# An antibody Fv against a halobacterial ArsR family regulator

The starting design is an antibody Fv set against helices and loops of an ArsR family transcriptional regulator from Halobacteria. Nothing here is measured: all structures and effects are predictions.

Target: MSTSETVTSDTSPESGWEPVRELPPSAKLVAKVLEYNGSLTQSQLAEETLLPPRTVRYALSRLEEVGVVESRFSFADARKRIYSLTIE

Starting design, numbered sequentially along each chain: VH: QVQLKQSGAELMKPGASVKISCKATGYTFTKYYMEWVKQRPGHGLEWIGEIYPRLGTTNYNEKFKGKATLTADTSSNTAYMQLSSLTSEDSAVYYCAREGDSYSSSGDGDEFLFWGQGTSVTVSS VL: DIQLTQSPASLSASVGETVTITCRASGNIFGRLAWYQQKQGKSPQLLVYNAIFLADGVPSRFSGSGSGTQYSLKINSLQPEDFGNYYCQHYKAPPLTFGGGTKLELK

This is the structural model for those sequences.
């Protein structure tokens, strides 16, 4: 653990959230909504974030690229993806 | 039944503008993205962009920014694409397409499920 | 931008044969891929979405497979109505792009 003088959010490479800091506000909102809800489908995320559905899709893409979000096919509908954070 | 009916063929002069319509019936127009696709003879398919009619928000392929303008009229359930400053490179068939259904058990709805019949635009050389 | 390389560009086959068309992505698209059929003078029609699911009304002789960067469309026991053009398309992130197409012709 670093002292407060030597540690900033920019220098904490083990924070699972650090890659989100540089993403657009839409990606930050999607990530936070997933943190609060656990796992959600794309349409549920659009409902929860009040973002246009494609804004949610593309935010998820950014989060997937940096490894913060993962998806699996839903148990309730095997053709529909469900998204969750990979981080705490 | 979902149907997308596009306006008829256009013969245009270079430098002009053209506005193509896509009339939607058989579904709630405001709930689904409308996609636009270009197909030149002997070339494949190119995505132009998309519009969400409820909000009027758009996403464009960077290649078509400044060339294409997408709008939607929710009172007439019609999407429009305007092409400006036409050149011979704009001669193509243009399609509208509706995204898939994410409101039922048919998946995430990101694919292009229903297509219009296409609108041919010919720009004289 | 993610580019899709579709192969072969053209393919000749006889009725009853099994053919496979491939689509390679320049980056991981996480199965966010569709296949379309386009017959001469017609609009494209969806065959497969999310790499592996058949669209409603598509015959079971069609199947999609793949993950990551490598995807395939297989057509078992070709029928006369299957000849035409085939395109893959990703919807991972904008810009959405299509493969260059495969022309499937009767031998």
């Amino acid at each position: 653990m670093s002292t407060s003088e030597t540690v900033t959010s920019d220098t904490s490479p083990e924070s699972g959230w650090e890659p989100v800091r540089e993403l657009p506000p839409s990606a930050k909102l999607v990530a936070k909504v997933l943190e609060y809800n656990g796992s959600l489908t794309q349409s549920q995320l659009a409902e929860e974030t009040l973002l246009p559905p494609r804004t949610v899709r593309y935010a998820l893409s950014r989060l997937e690229e940096v490894g913060v979000v993962e998806s699996r096919f839903s148990f309730a509908d095997a053709r529909k993806r469900i998204y969750s954070l990979t981080i705490e | 039944q979902v149907q997308l009916k596009q306006s008829g063929a256009e013969l245009m002069k270079p430098g002009a503008s053209v506005k193509i319509s896509c009339k939607a019936t058989g579904y709630t127009f405001t709930k689904y993205y409308m996609e636009w696709v270009k197909q030149r003879p002997g070339h494949g398919l190119e995505w132009i962009g998309e519009i969400y009619p409820r909000l009027g928000t758009t996403n464009y392929n960077e290649k078509f920014k400044g060339k294409a303008t997408l709008t939607a009229d929710t009172s007439s359930n019609t999407a429009y694409m305007q092409l400006s400053s036409l050149t011979s490179e704009d001669s193509a068939v243009y399609y509208c397409a509706r995204e898939g259904d994410s409101y039922s058990s048919s998946g995430d709805g990101d694919e292009f499920l229903f297509w219009g019949q296409g609108t041919s635009v010919t720009v004289s050389s | 931008d993610i580019q899709l390389t579709q192969s072969p560009a053209s393919l000749s086959a006889s009725v009853g044969e099994t053919v496979t068309i491939t689509c390679r992505a320049s980056g991981n698209i996480f199965g966010r891929l569709a296949w379309y059929q386009q017959k001469q003078g017609k609009s494209p029609q969806l065959l497969v979405y999310n790499a592996i699911f058949l669209a409603d009304g598509v015959p079971s002789r069609f199947s999609g497979s793949g993950s990551g960067t490598q995807y395939s469309l297989k057509i078992n026991s070709l029928q006369p109505e299957d000849f035409g053009n085939y395109y893959c398309q990703h919807y991972k992130a904008p810009p959405l792009t299509f493969g260059g197409g495969t022309k499937l012709e009767l031998k």

Heavy-chain Glu35, Glu50, Glu99 and Asp110 surround target Arg54, while heavy-chain Tyr33 lies against target Pro53 and Arg54. The light chain spans target Tyr58 to Glu65 and Phe73 to Tyr83. This is the initial working design.

## Around target Arg54

Q: Do heavy-chain Tyr33→Met and light-chain Lys92→Tyr make the binder stick better?

A: No, predicted binding stays roughly level. Met33 still touches target Arg54 but loses its backbone hydrogen bond and the Pro53 contact. Tyr92 trades a salt bridge with target Glu65 for packing there and on Ser61, which may compensate. Neither edit is kept.

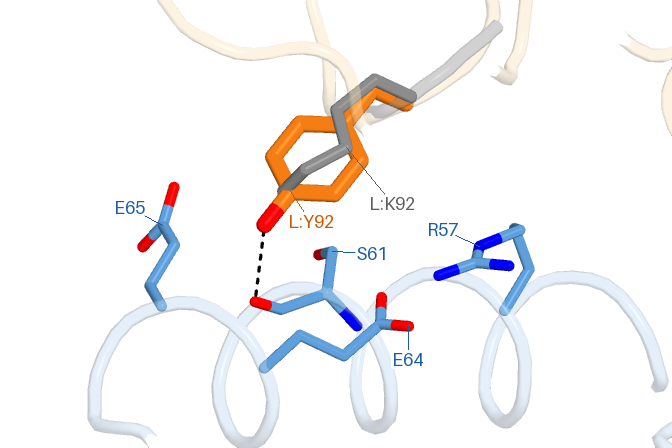
Light-chain Lys92→Tyr near target Ser61 and Glu65, with the old side chain gray, the new one orange and target residues blue. In every panel, a dashed line is a polar contact in that particular model; the text goes by what most predictions agree on, which may be fewer bonds.

Q: Do heavy-chain Tyr33→Glu and Ser104→Tyr, with light-chain Gly31→Tyr and Ala93→Leu, undermine the working design?

A: Yes, predicted binding weakens. Glu33 holds target Arg54 but misses Pro53, and Tyr104 loses the backbone bond to target Lys80. These losses may outweigh Leu93's new packing on target Tyr58, Ser61 and Arg62. Tyr31 remains peripheral.

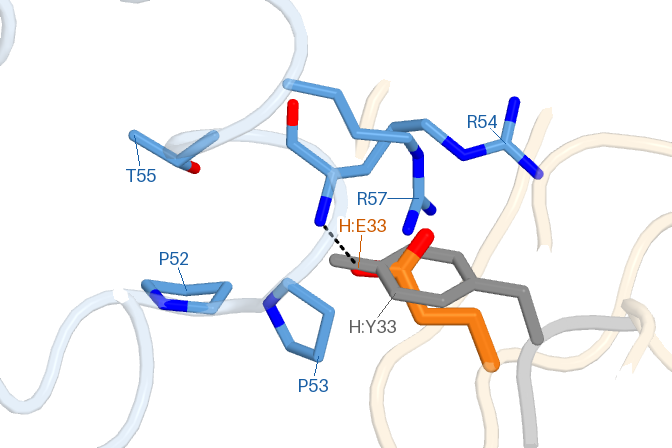
Heavy-chain Tyr33→Glu near target Pro53 and Arg54.

Q: How do heavy-chain Glu50→Asp and light-chain Asn50→Gly compare with the working design?

A: They probably match it in predicted binding and are not kept. The shorter Asp50 retains the salt bridge to target Arg54 without the hydrogen bond to Tyr58, suggesting that charge matters most here. Light-chain Asn50 has little contact to lose.

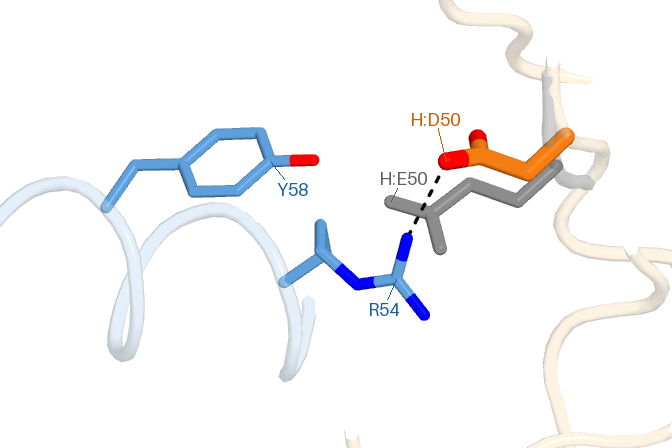
Heavy-chain Glu50→Asp near target Arg54 and Tyr58.

Q: Does the variant with heavy-chain Tyr33→Arg and light-chain Leu96→Thr retain, exceed or fall short of the working design's binding?

A: It is predicted to fall far short. No reliable pose emerges, so contacts cannot explain why. Repulsion between Arg33 and target Arg54 is plausible, while Leu96 only grazes target Tyr58 beforehand.

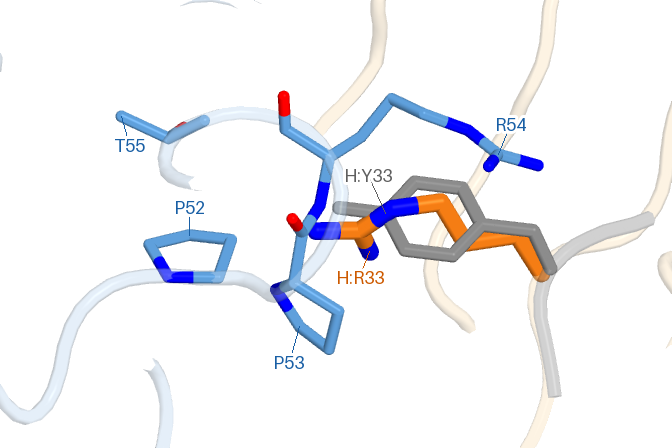
Heavy-chain Tyr33→Arg laid onto the earlier pose, near target Pro53 and Arg54.

## CDR-H3 and the surrounding loops

Q: What's the verdict on heavy-chain Ser105→Asn and Glu111→Asp?

A: Favourable: predicted binding improves, and this becomes the working design. Asp111 forms a salt bridge with target Arg79, where Glu111 has no stable contact; the shorter acid may position its charge better. Asn105 makes no lasting contact. Heavy-chain Asp108 also moves from target Arg81 to hydrogen-bond with Ser43.

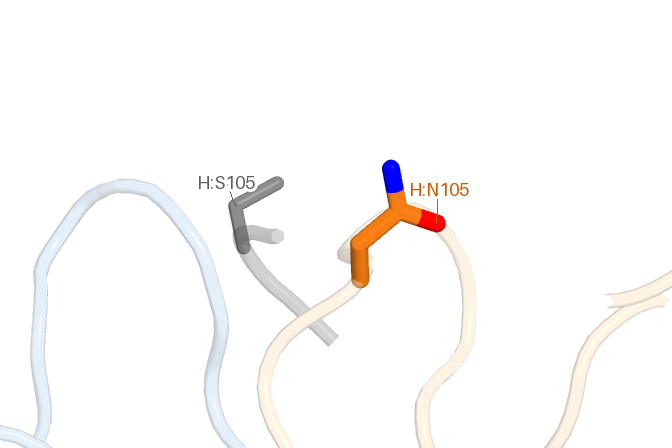
Heavy-chain Ser105→Asn, with the old binder laid onto the new pose and no target residue close enough to draw.

Q: Do heavy-chain Asp111→Tyr and light-chain Arg32→Ile tighten binding?

A: No, predicted binding is much worse. Tyr111 gives up the salt bridge to target Arg79. Ile32, short and nonpolar, loses arginine's salt bridge to target Glu64, hydrogen bond to Tyr83 and packing on Arg81. Either edit could be responsible.

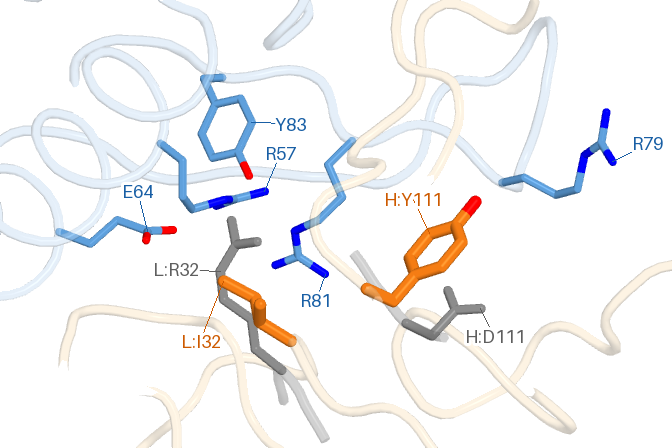
Light-chain Arg32→Ile and heavy-chain Asp111→Tyr near target Glu64, Arg79, Arg81 and Tyr83.

Q: Do heavy-chain Tyr33→Asp and light-chain Phe30→Ile undermine the working design?

A: Yes, severely in the prediction, and the pose is too uncertain to interpret. The edits remove rings that rest on target Pro53 and Arg54 (Tyr33) and Glu65 (Phe30). An acid beside Arg54 apparently does not make up for that.

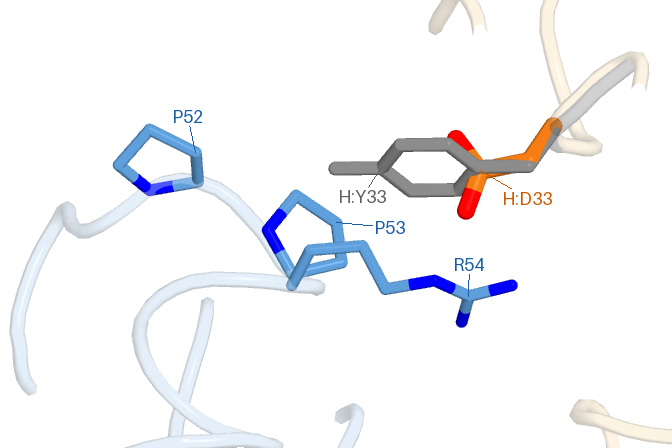
Heavy-chain Tyr33→Asp laid onto the earlier pose, near target Pro53 and Arg54.

Q: How does the binder fare with heavy-chain Tyr33→Phe, Ser102→Asp and Asp111→His, plus light-chain Tyr49→Glu?

A: It is expected to underperform the working design. The pose shifts, and Phe33 keeps only its packing on target Arg54. Glu49 takes over the salt bridge to target Arg79, while His111 and Asp102 engage nothing consistently. Lost heavy-chain contacts with target Pro52, Pro53 and Tyr58 may contribute.

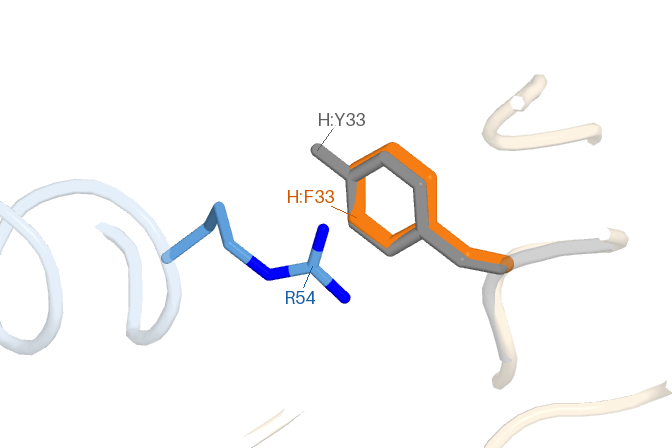
Heavy-chain Tyr33→Phe near target Arg54, with the old binder laid onto the new pose.

Q: Do heavy-chain Leu55→Asn and light-chain Arg32→Asn retain the working design's binding?

A: They fall far short in the prediction. Asn55 loses leucine's nonpolar contact with target Pro52. Asn32 merely brushes target Arg81 and, like isoleucine, seems too short to reach Glu64 and Tyr83.

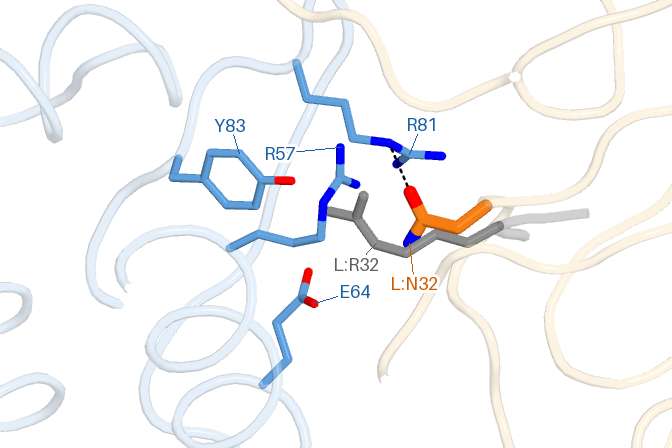
Light-chain Arg32→Asn near target Glu64, Arg81 and Tyr83.

Q: What's the verdict on heavy-chain Tyr33→Thr, Gly107→Glu and Asp108→Arg, with light-chain Gly31→Lys?

A: Unfavourable, with much weaker predicted binding. Arg108 loses aspartate's hold on target Ser43 and Lys80, Thr33 only skims target Pro53, and Glu107 and Lys31 find no partners. The pose shifts, parting heavy-chain Glu99 from target Arg54. Added positive charge may suit this basic surface poorly.

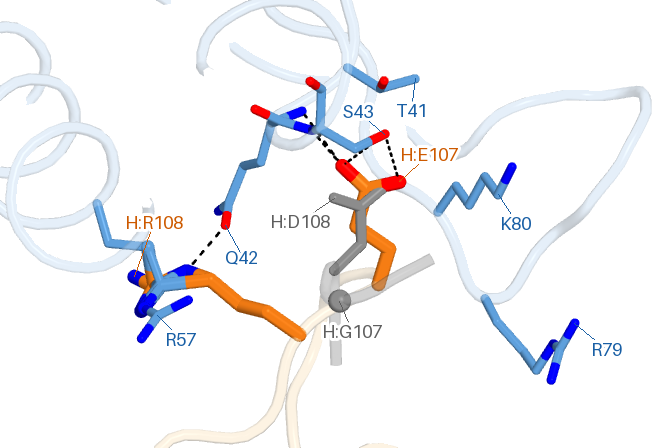
Heavy-chain Asp108→Arg and Gly107→Glu near target Gln42, Ser43 and Lys80.

## Target Phe73 and its neighbours

Q: Do heavy-chain Tyr52→Leu and light-chain Phe53→Thr help the binder stick?

A: No, predicted binding drops sharply. Leu52 still rests on target Pro53, but little Thr53 loses the ring's contact with target Phe73 and Ala78, a likely cost. Heavy-chain Asp108 also releases target Ser43 and Lys80.

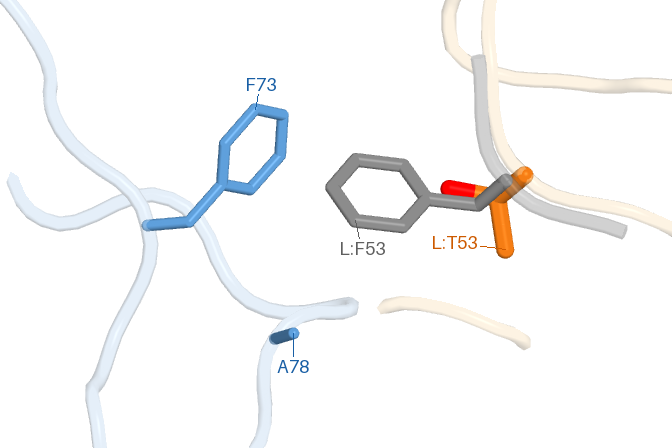
Light-chain Phe53→Thr near target Phe73 and Ala78.

Q: Do heavy-chain Ser102→Glu and light-chain Asn50→Glu undermine the working design?

A: Yes, modelled binding weakens. Light-chain Glu50 stays on target Phe73 and gains a salt bridge to Arg81, but loses asparagine's bond to the Ala78 backbone. Glu102 finds no partner, and heavy-chain Asp108 leaves target Ser43. The new ion pair seemingly cannot offset these losses.

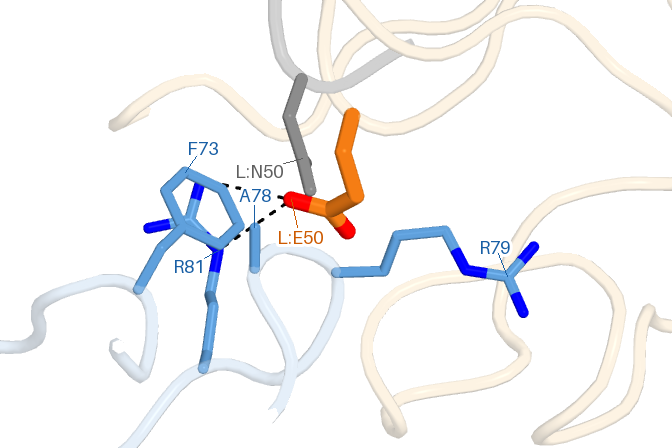
Light-chain Asn50→Glu near target Phe73, Ala78 and Arg81.

## Along the target helix from Arg57 to Glu65

Q: How do heavy-chain Gly107→Ser and light-chain Arg32→Tyr compare with the working design?

A: They probably outperform it in predicted binding and are carried forward. Tyr32 hydrogen-bonds to target Arg57, Glu64 and Tyr83 and lies against Arg81. It plausibly offers the reach that isoleucine and asparagine lack, without arginine's repulsion from Arg57 and Arg81. Ser107 adds a backbone bond to target Gln42, so credit may be shared.

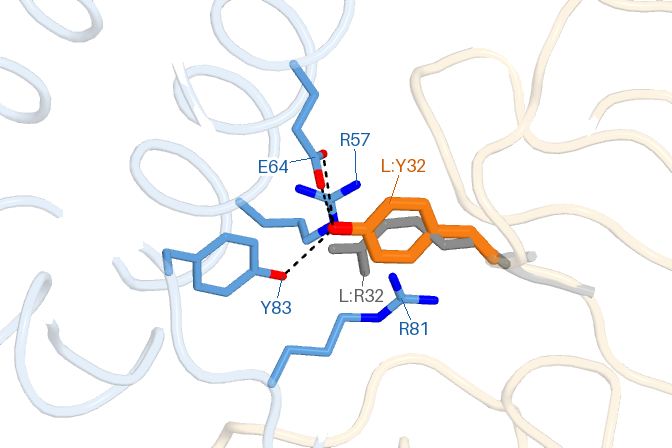
Light-chain Arg32→Tyr among target Arg57, Glu64, Arg81 and Tyr83.

Q: Does the variant with heavy-chain Lys31→Asn, Thr57→Ile and Asn105→Ser, plus light-chain Ala93→Leu, retain, exceed or fall short of the working design's binding?

A: It exceeds it in the prediction and becomes the working design. Leu93 nestles against target Tyr58, Ser61 and Arg62, which alanine scarcely reaches. Ile57 takes over target Pro52 from heavy-chain Leu55, while Asn31 and Ser105 stay unengaged. Added packing may explain the gain, although Leu93 also appears in an earlier, weaker variant.

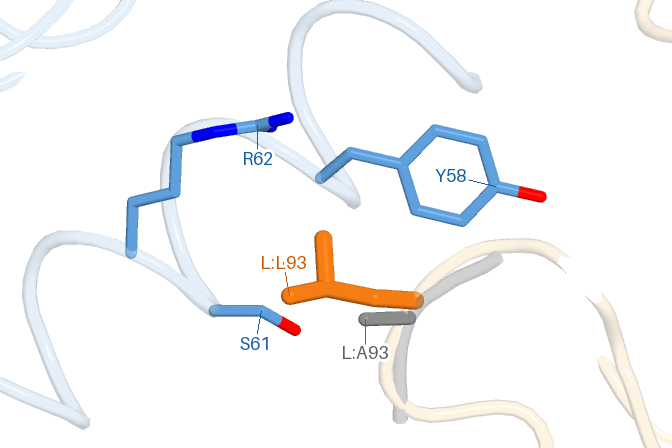
Light-chain Ala93→Leu near target Tyr58, Ser61 and Arg62.

Q: What's the verdict on heavy-chain Tyr103→Asp and light-chain Leu93→Ala?

A: Unfavourable, with weaker predicted binding, so neither is kept. Asp103 replaces packing on target Asp77 with a like charge, and Ala93 surrenders leucine's close fit against the helix. Both plausibly hurt.

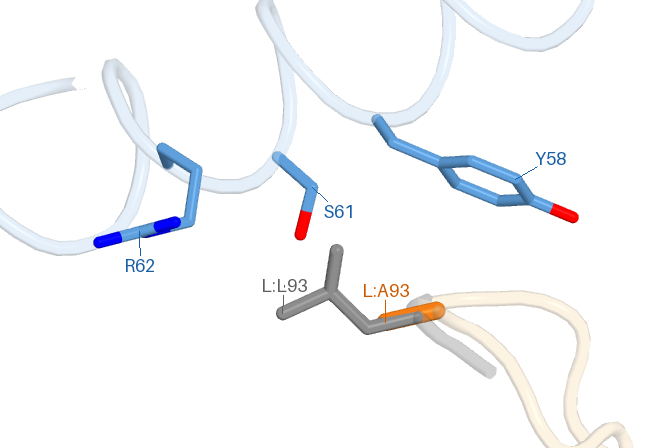
Light-chain Leu93→Ala near target Tyr58, Ser61 and Arg62.

## What this target wants

The best design has a confidently modelled interface and is predicted to bind far better than the start. It carries heavy-chain Lys31→Asn, Thr57→Ile, Gly107→Ser and Glu111→Asp, with light-chain Arg32→Tyr and Ala93→Leu.

Final design: VH: QVQLKQSGAELMKPGASVKISCKATGYTFTNYYMEWVKQRPGHGLEWIGEIYPRLGITNYNEKFKGKATLTADTSSNTAYMQLSSLTSEDSAVYYCAREGDSYSSSSDGDDFLFWGQGTSVTVSS VL: DIQLTQSPASLSASVGETVTITCRASGNIFGYLAWYQQKQGKSPQLLVYNAIFLADGVPSRFSGSGSGTQYSLKINSLQPEDFGNYYCQHYKLPPLTFGGGTKLELK

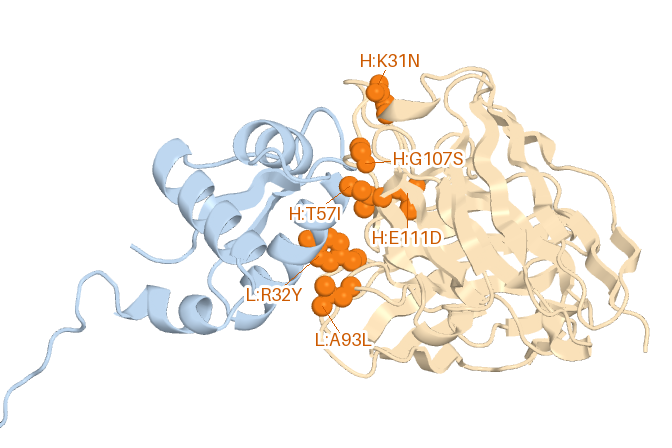
The final complex, with the target pale blue, the binder pale orange and side chains that differ from the start as orange spheres.

Because edits come in groups, individual preferences are inferences. The predictions favor acids at heavy-chain 35, 50, 99 and 110 around target Arg54, with heavy-chain Asp108 at target Ser43 and Asp111 at Arg79. Heavy-chain Tyr33, Tyr52 and Ile57 cover target Pro52 to Arg54; among replacements for Tyr33, only methionine appears in a variant that keeps pace.

On the light chain, they favor a long, neutral, hydrogen-bonding Tyr32 between target Arg57, Glu64, Arg81 and Tyr83, an aromatic Phe53 on target Phe73, and a hydrophobic Leu93 against target Tyr58 and Arg62.

They disfavor short side chains at light-chain 32 and 53, charged or small ones at heavy-chain 33, a positive charge at heavy-chain 108, and an acid facing target Asp77.